The target was the bacterial addiction module toxin RelE.

Target sequence: MLKLIVTKQFESDFKKIPLEIKKITEIFLNSLKENPFDDNLKIKKLKGLNGNYWRLKVNFHYRLIYSITKDSIILHRIRHRKDIYRDF

Starting antibody Fv, numbered sequentially along each chain: VH: EVQLQQSGVELVRAGSSVKMSCKASGYIFTDDYMNWVKQRPGQGLEWIGYNYPDDGDTAYNEKFKGKTTLTVDKSSSTAYMQLRSLTSEDSAVYFCARRENASFSRSFHYWGQGTTLTVSS VL: DIQMTQIPSSLSASLGDRVSISCRASQDIEEYLNWYQQKPDGTIKLLIYFADVLHSGVPSRFSGSGSGTDYSLTISNLEQEDIATYFCQQGKEYPLTFGGGTKLEIK

All structures and binding effects described here were computed, and none was measured.

The first mutant had glycine in place of light Phe50, a CDR-L2 residue that lay against the target's Lys22, Lys23 and Glu26 and hydrogen-bonded to Lys23 through its backbone. Placed in the starting design, the replacement shifted predicted binding sharply for the worse. No reliable complex emerged, probably because glycine left nothing to cover this stretch of target helix.

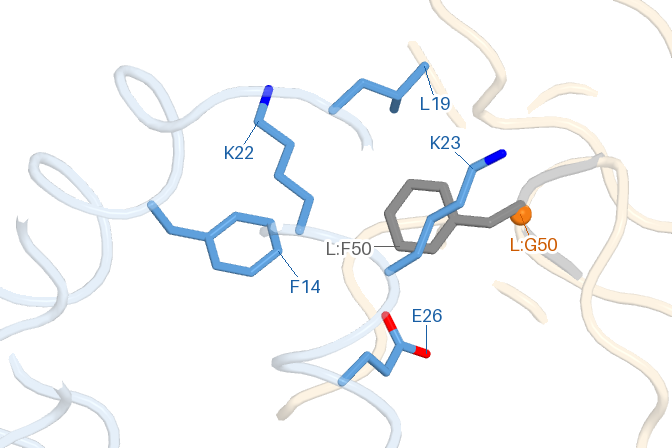
Glycine in place of light Phe50, laid onto the earlier pose near target Lys22, Lys23 and Glu26, with the old side chain gray, the new residue orange and the target's residues blue. Each close-up shows one of several predicted models, with close polar atoms joined by dashes; the text follows the consensus of the predictions, so the two can differ.

Serine was tried in place of heavy Asn101, in CDR-H3, which hydrogen-bonded to the backbone of the target's strand residue Leu4. With serine introduced, binding was expected to stay about the same. Serine made the same bond, and heavy Asp31 also reached the Leu4 backbone. Either small polar side chain apparently served, and asparagine was kept.

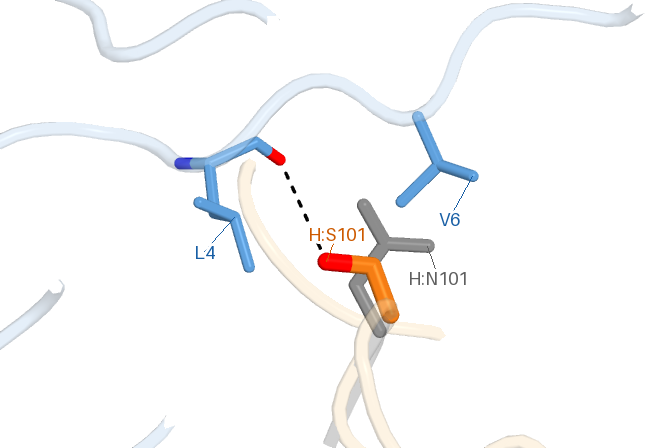
Serine in place of heavy Asn101, with target Leu4 and Val6.

Another mutant put isoleucine in place of light Phe50, the ring over target Lys22, Lys23 and Glu26. With isoleucine, the modelled antibody gripped the target far worse, and its position became uncertain. Hydrophobicity alone seemed insufficient: a flat ring probably fitted the aliphatic stems of these charged residues better than a branched chain did.

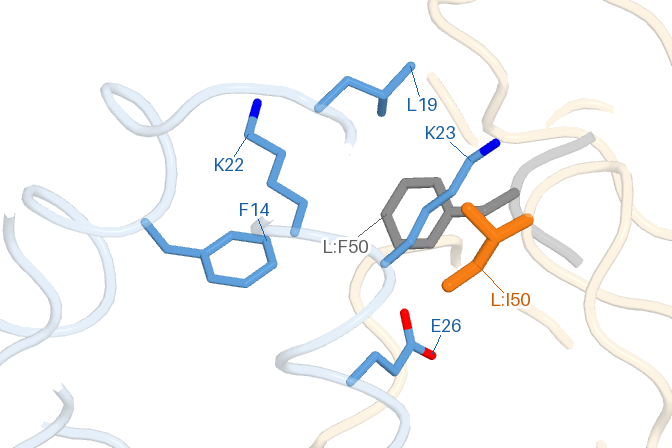
Isoleucine in place of light Phe50, with target Phe14, Leu19, Lys22, Lys23 and Glu26.

Alanine went in place of light Tyr32, a CDR-L1 residue hydrogen-bonded to target Lys22. The computed verdict was much weaker binding, with no trustworthy pose. Alanine removed both the hydroxyl and the ring, so the cost may have come from lost bulk as well as the lost bond.

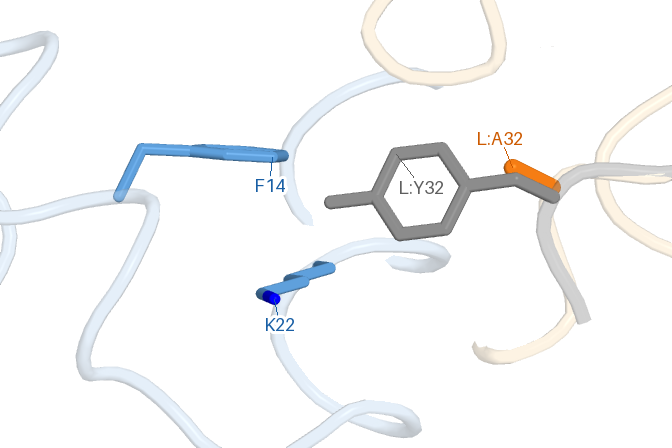
Alanine in place of light Tyr32, laid onto the earlier pose beside target Phe14 and Lys22.

One mutant combined tyrosine in place of heavy Phe104 with aspartate in place of light Glu30. Phe104, in CDR-H3, nestled among target Val6, Phe10, Phe14 and Leu29, with its backbone hydrogen-bonded to Glu26, while Glu30, in CDR-L1, only grazed Leu19. According to the prediction, the pair made the antibody worse at holding the target. The complex could not be placed reliably. A hydroxyl might have been unwelcome in that nonpolar patch, but neither replacement was tested alone.

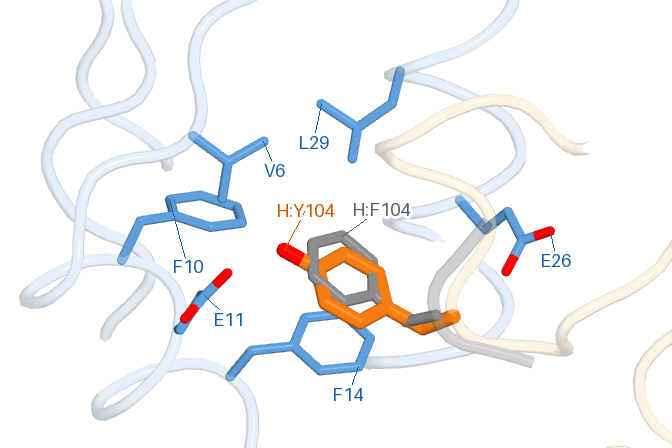
Tyrosine in place of heavy Phe104, with target Val6, Phe10, Phe14, Glu26 and Leu29.

Lysine in place of heavy Ser107, in CDR-H3, came together with methionine in place of light Glu30. The old residues had only brushed target Glu26 and Leu19, respectively. With both replacements made, the antibody was predicted to bind about equally well. Lys107 formed a salt bridge with Glu26, and Met30 skimmed target Lys15 and Lys22. However, heavy Ser105 lost a hydrogen bond to Glu26, light Tyr49 lost its contact with that residue, and light Glu31 lost its salt bridge to Lys23. Gains and losses seemed to cancel, and neither replacement was kept.

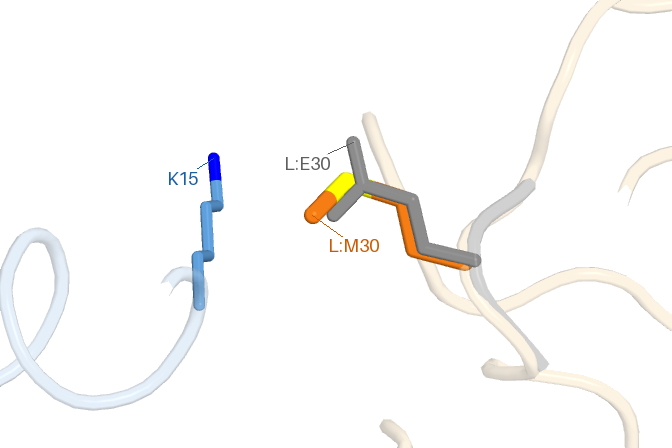
Methionine in place of light Glu30 near target Lys15, with the old antibody laid onto the new pose.

Isoleucine was then tried in place of heavy Phe104, the ring set among target Val6, Phe10, Phe14 and Leu29. In the working design, still the starting sequence, it shifted predicted binding very unfavorably. No dependable binding mode remained. Isoleucine was probably too short and differently shaped to fill the space beside the target's aromatic rings.

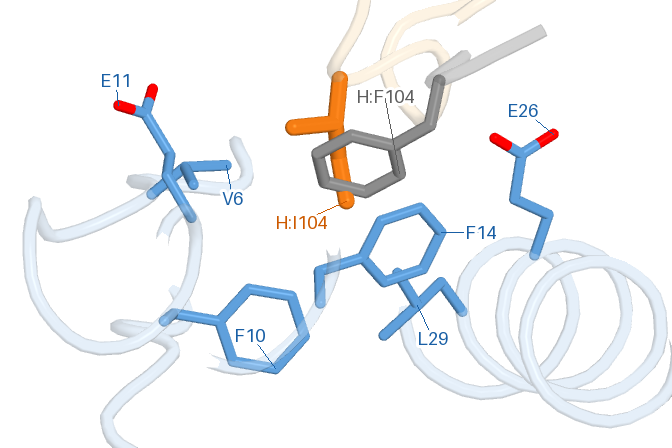
Isoleucine in place of heavy Phe104, with target Val6, Phe10, Phe14 and Leu29.

Two CDR-H3 replacements came together: glutamine in place of heavy Arg99, which had no lasting contact with the target, and glycine in place of heavy Ala102, which rested against target Leu29. Once they were introduced, binding was expected to weaken. The pose was left in doubt. Losing the methyl group or loosening the loop could have been responsible, though this mutant could not separate the two replacements.

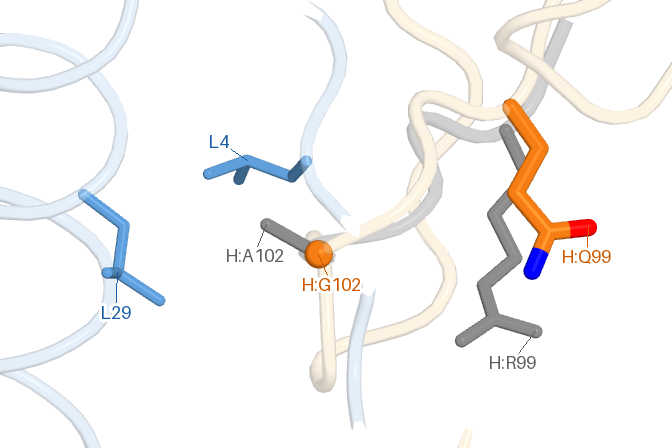
Glycine in place of heavy Ala102 and glutamine in place of heavy Arg99, with target Leu4 and Leu29.

A further mutant carried only serine in place of heavy Ala102, the neighbor of target Leu29. With serine, the antibody gripped the target better in the model, and this became the working design. Ser102 preserved the Leu29 contact. Elsewhere, heavy Ile28 gained contact with target Lys3, heavy Asp31 formed a salt bridge to Lys3, and heavy Glu100 formed one to Lys33. The small polar side chain may have helped the heavy loops settle, although its own contacts did not explain the gain.

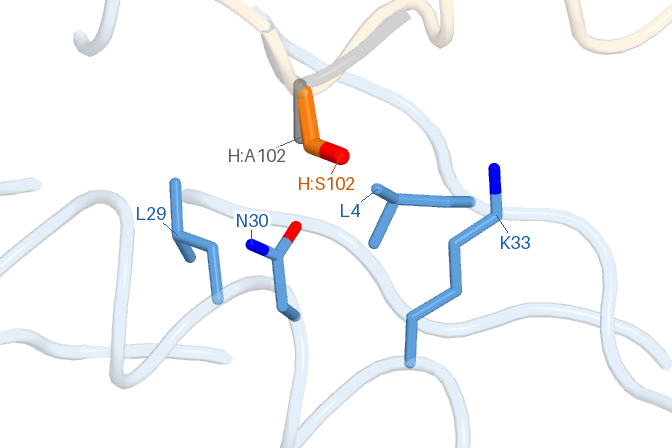
Serine in place of heavy Ala102, with target Leu4, Leu29, Asn30 and Lys33.

Arginine was put in place of heavy Ser105, a CDR-H3 residue that hydrogen-bonded to target Glu26 through both backbone and side chain. The predicted verdict was greatly worsened binding, and no convincing complex was found. Although arginine complemented the glutamate's charge, it was probably too large for a site suited to a short hydrogen-bond donor.

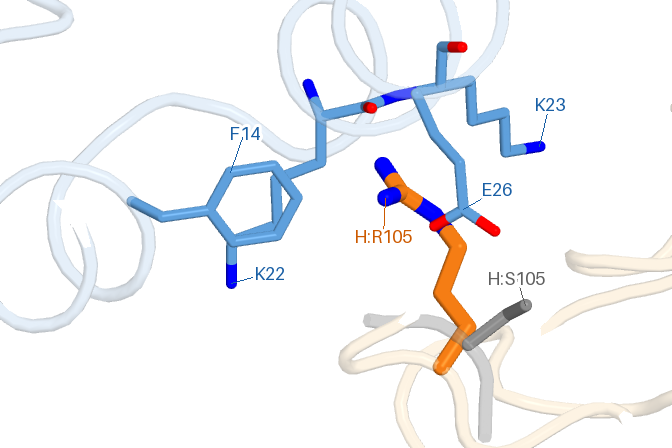
Arginine in place of heavy Ser105, laid onto the earlier pose near target Lys22, Lys23 and Glu26.

Glycine was tested in place of heavy Ser102, which lay against target Leu29. According to the prediction, it left the antibody less able to hold the target. Gly102 made only glancing contact with Leu4, Glu26 and Leu29, and the salt bridge from heavy Asp31 to Lys3 disappeared. The position seemed to need a small side chain to meet Leu29 and steady the loop, consistent with the earlier mutant containing Gly102.

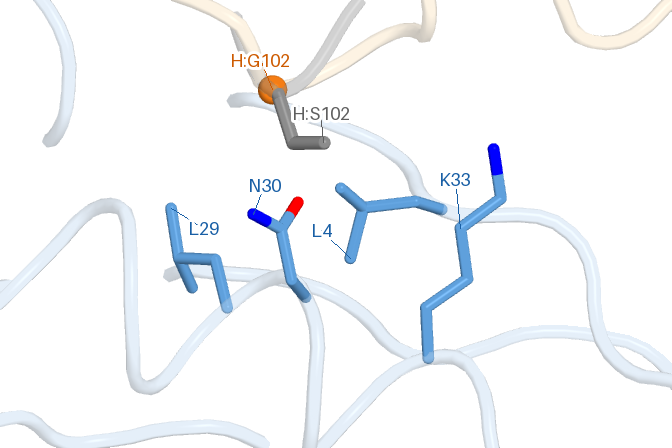
Glycine in place of heavy Ser102, with target Leu4, Leu29, Asn30 and Lys33.

Proline went in place of heavy Glu100, the CDR-H3 residue salt-bridged to target Lys33. With this replacement made, the antibody was predicted to bind better, and the mutant became the working design. Pro100 had no persistent contact with the target, while heavy Asp31 switched its salt bridge from Lys3 to Lys33. Proline restricts the backbone and may have held the loop in a favorable shape, an effect that contacts alone could not establish.

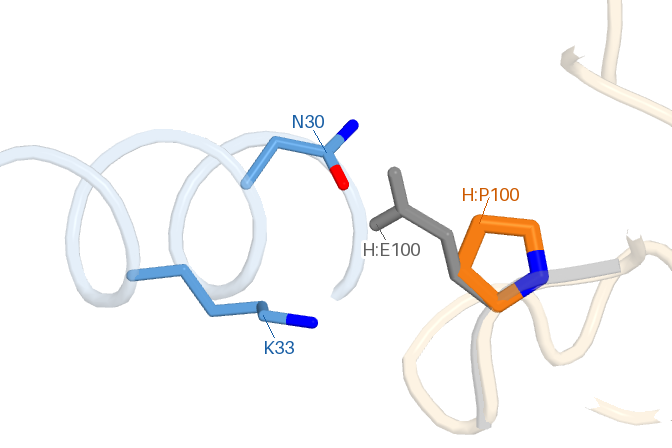
Proline in place of heavy Glu100, with target Asn30 and Lys33.

Aspartate was tried in place of heavy Phe104, which occupied the hydrophobic patch around target Phe10, Phe14 and Leu29. Placed in the working design, it moved predicted binding steeply downward, leaving no credible pose. It removed the ring and brought a negative charge to a nonpolar surface close to Glu26, both likely to be costly.

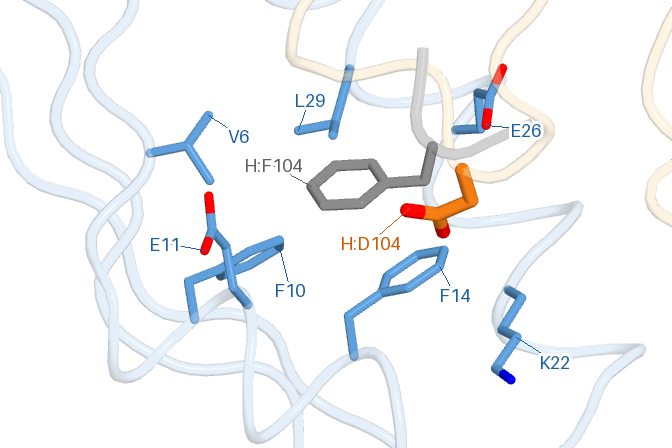
Aspartate in place of heavy Phe104, laid onto the earlier pose among target Val6, Phe10, Phe14, Glu26 and Leu29.

Another mutant had asparagine in place of heavy Ser105, whose backbone and hydroxyl both bonded to target Glu26. With asparagine introduced, binding was expected to weaken. Its side chain still hydrogen-bonded to Glu26, but the backbone bond was gone. Together with the arginine result, this suggested that serine's small size let the loop come close enough to use its backbone.

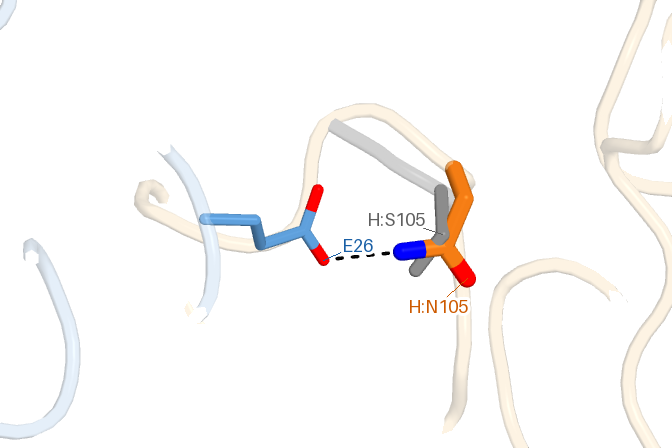
Asparagine in place of heavy Ser105, with target Glu26.

Tyrosine was put in place of light Phe50, which covered target Lys22, Lys23 and Glu26. With tyrosine, the modelled grip on the target was worse. The ring still met Lys23 and Glu26, kept the backbone bond and added a hydrogen bond to Glu26, but it now touched Leu19 instead of Lys22. Light Tyr32 lost its bond to Lys22, and heavy Phe104 lost contact with Leu29. Keeping a ring did less harm than glycine or isoleucine had, but the hydroxyl seemed to disturb the surrounding fit.

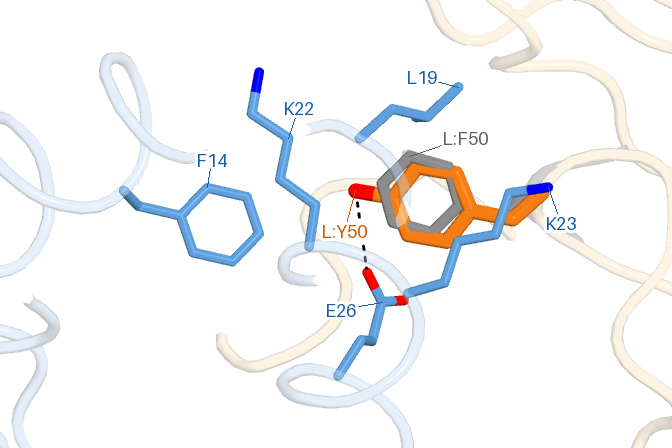
Tyrosine in place of light Phe50, with target Leu19, Lys22, Lys23 and Glu26.

Serine in place of heavy Asp31 was paired with isoleucine in place of light Val53. In the working design, Asp31 of CDR-H1 touched target Lys3, hydrogen-bonded to the Leu4 backbone and formed a salt bridge with Lys33, while Val53 of CDR-L2 lay against Ile27. The computed verdict was improved binding, and both replacements were carried forward. Ser31 only brushed its predecessor's partners, whereas Ile53 reached Lys23 as well as Ile27. Heavy Asn101 gained a hydrogen bond to Lys33, while light Glu31 lost some contact with Lys23 and light Tyr32 lost its bond to Lys22. Fuller hydrophobic coverage or the rearrangement around Lys33 may have helped, but neither replacement could be credited alone.

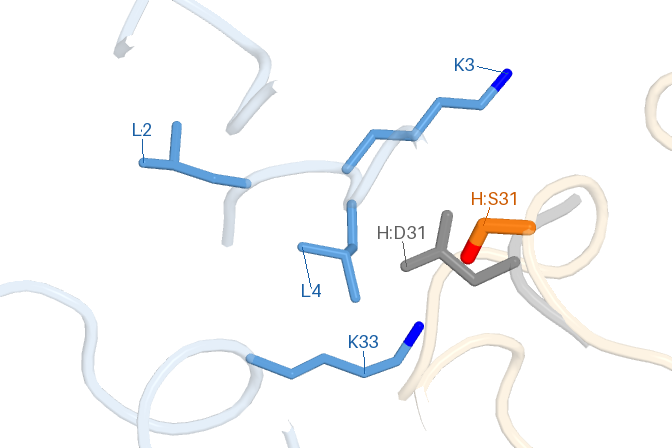
Serine in place of heavy Asp31, with target Leu2, Lys3, Leu4 and Lys33.

That mutant was the best design overall, carrying heavy Ser31, Pro100 and Ser102 and light Ile53. It was predicted to bind far better than the starting antibody, with a confidently modelled interface.

Final sequence: VH: EVQLQQSGVELVRAGSSVKMSCKASGYIFTSDYMNWVKQRPGQGLEWIGYNYPDDGDTAYNEKFKGKTTLTVDKSSSTAYMQLRSLTSEDSAVYFCARRPNSSFSRSFHYWGQGTTLTVSS VL: DIQMTQIPSSLSASLGDRVSISCRASQDIEEYLNWYQQKPDGTIKLLIYFADILHSGVPSRFSGSGSGTDYSLTISNLEQEDIATYFCQQGKEYPLTFGGGTKLEIK

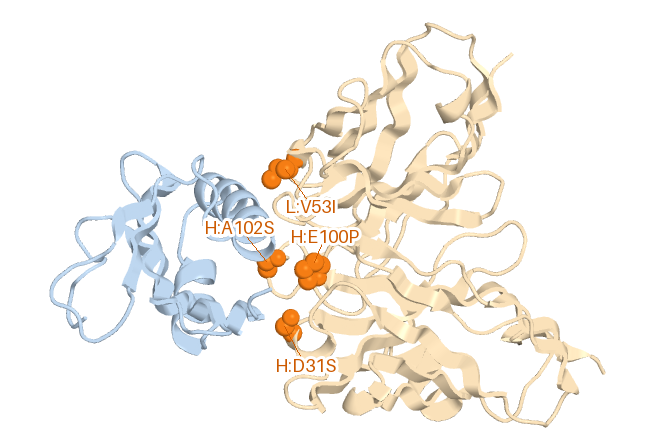
The whole final complex, with the target pale blue, the antibody pale orange and the side chains that differ from the start shown as orange spheres.

Against this target, the predictions favored two phenylalanine anchors: heavy Phe104 in the patch formed by target Phe10, Phe14 and Leu29, and light Phe50 across Lys22, Lys23 and Glu26. Around the first, they favored small polar side chains, with heavy Ser105 bonding to Glu26, Ser102 meeting Leu29 and, in the final model, bonding to Asn30, and asparagine or serine at heavy 101 reaching the Leu4 backbone. Proline was preferred at heavy 100, and tyrosine over alanine at light 32. Light Ile53 covered target Lys23 and Ile27, though it was tested only alongside heavy Ser31. Acidic residues met the target's lysines, with heavy Asp54 at Lys3, heavy Asp32 at Lys33, and light Glu31 and Asp52 at Lys23, although none of these was replaced to test its worth.

The predictions argued against removing either anchoring ring, adding a hydroxyl at light 50, enlarging heavy 105 or placing glycine at heavy 102. An extra salt bridge or hydrogen bond brought no predicted gain when existing contacts gave way in exchange.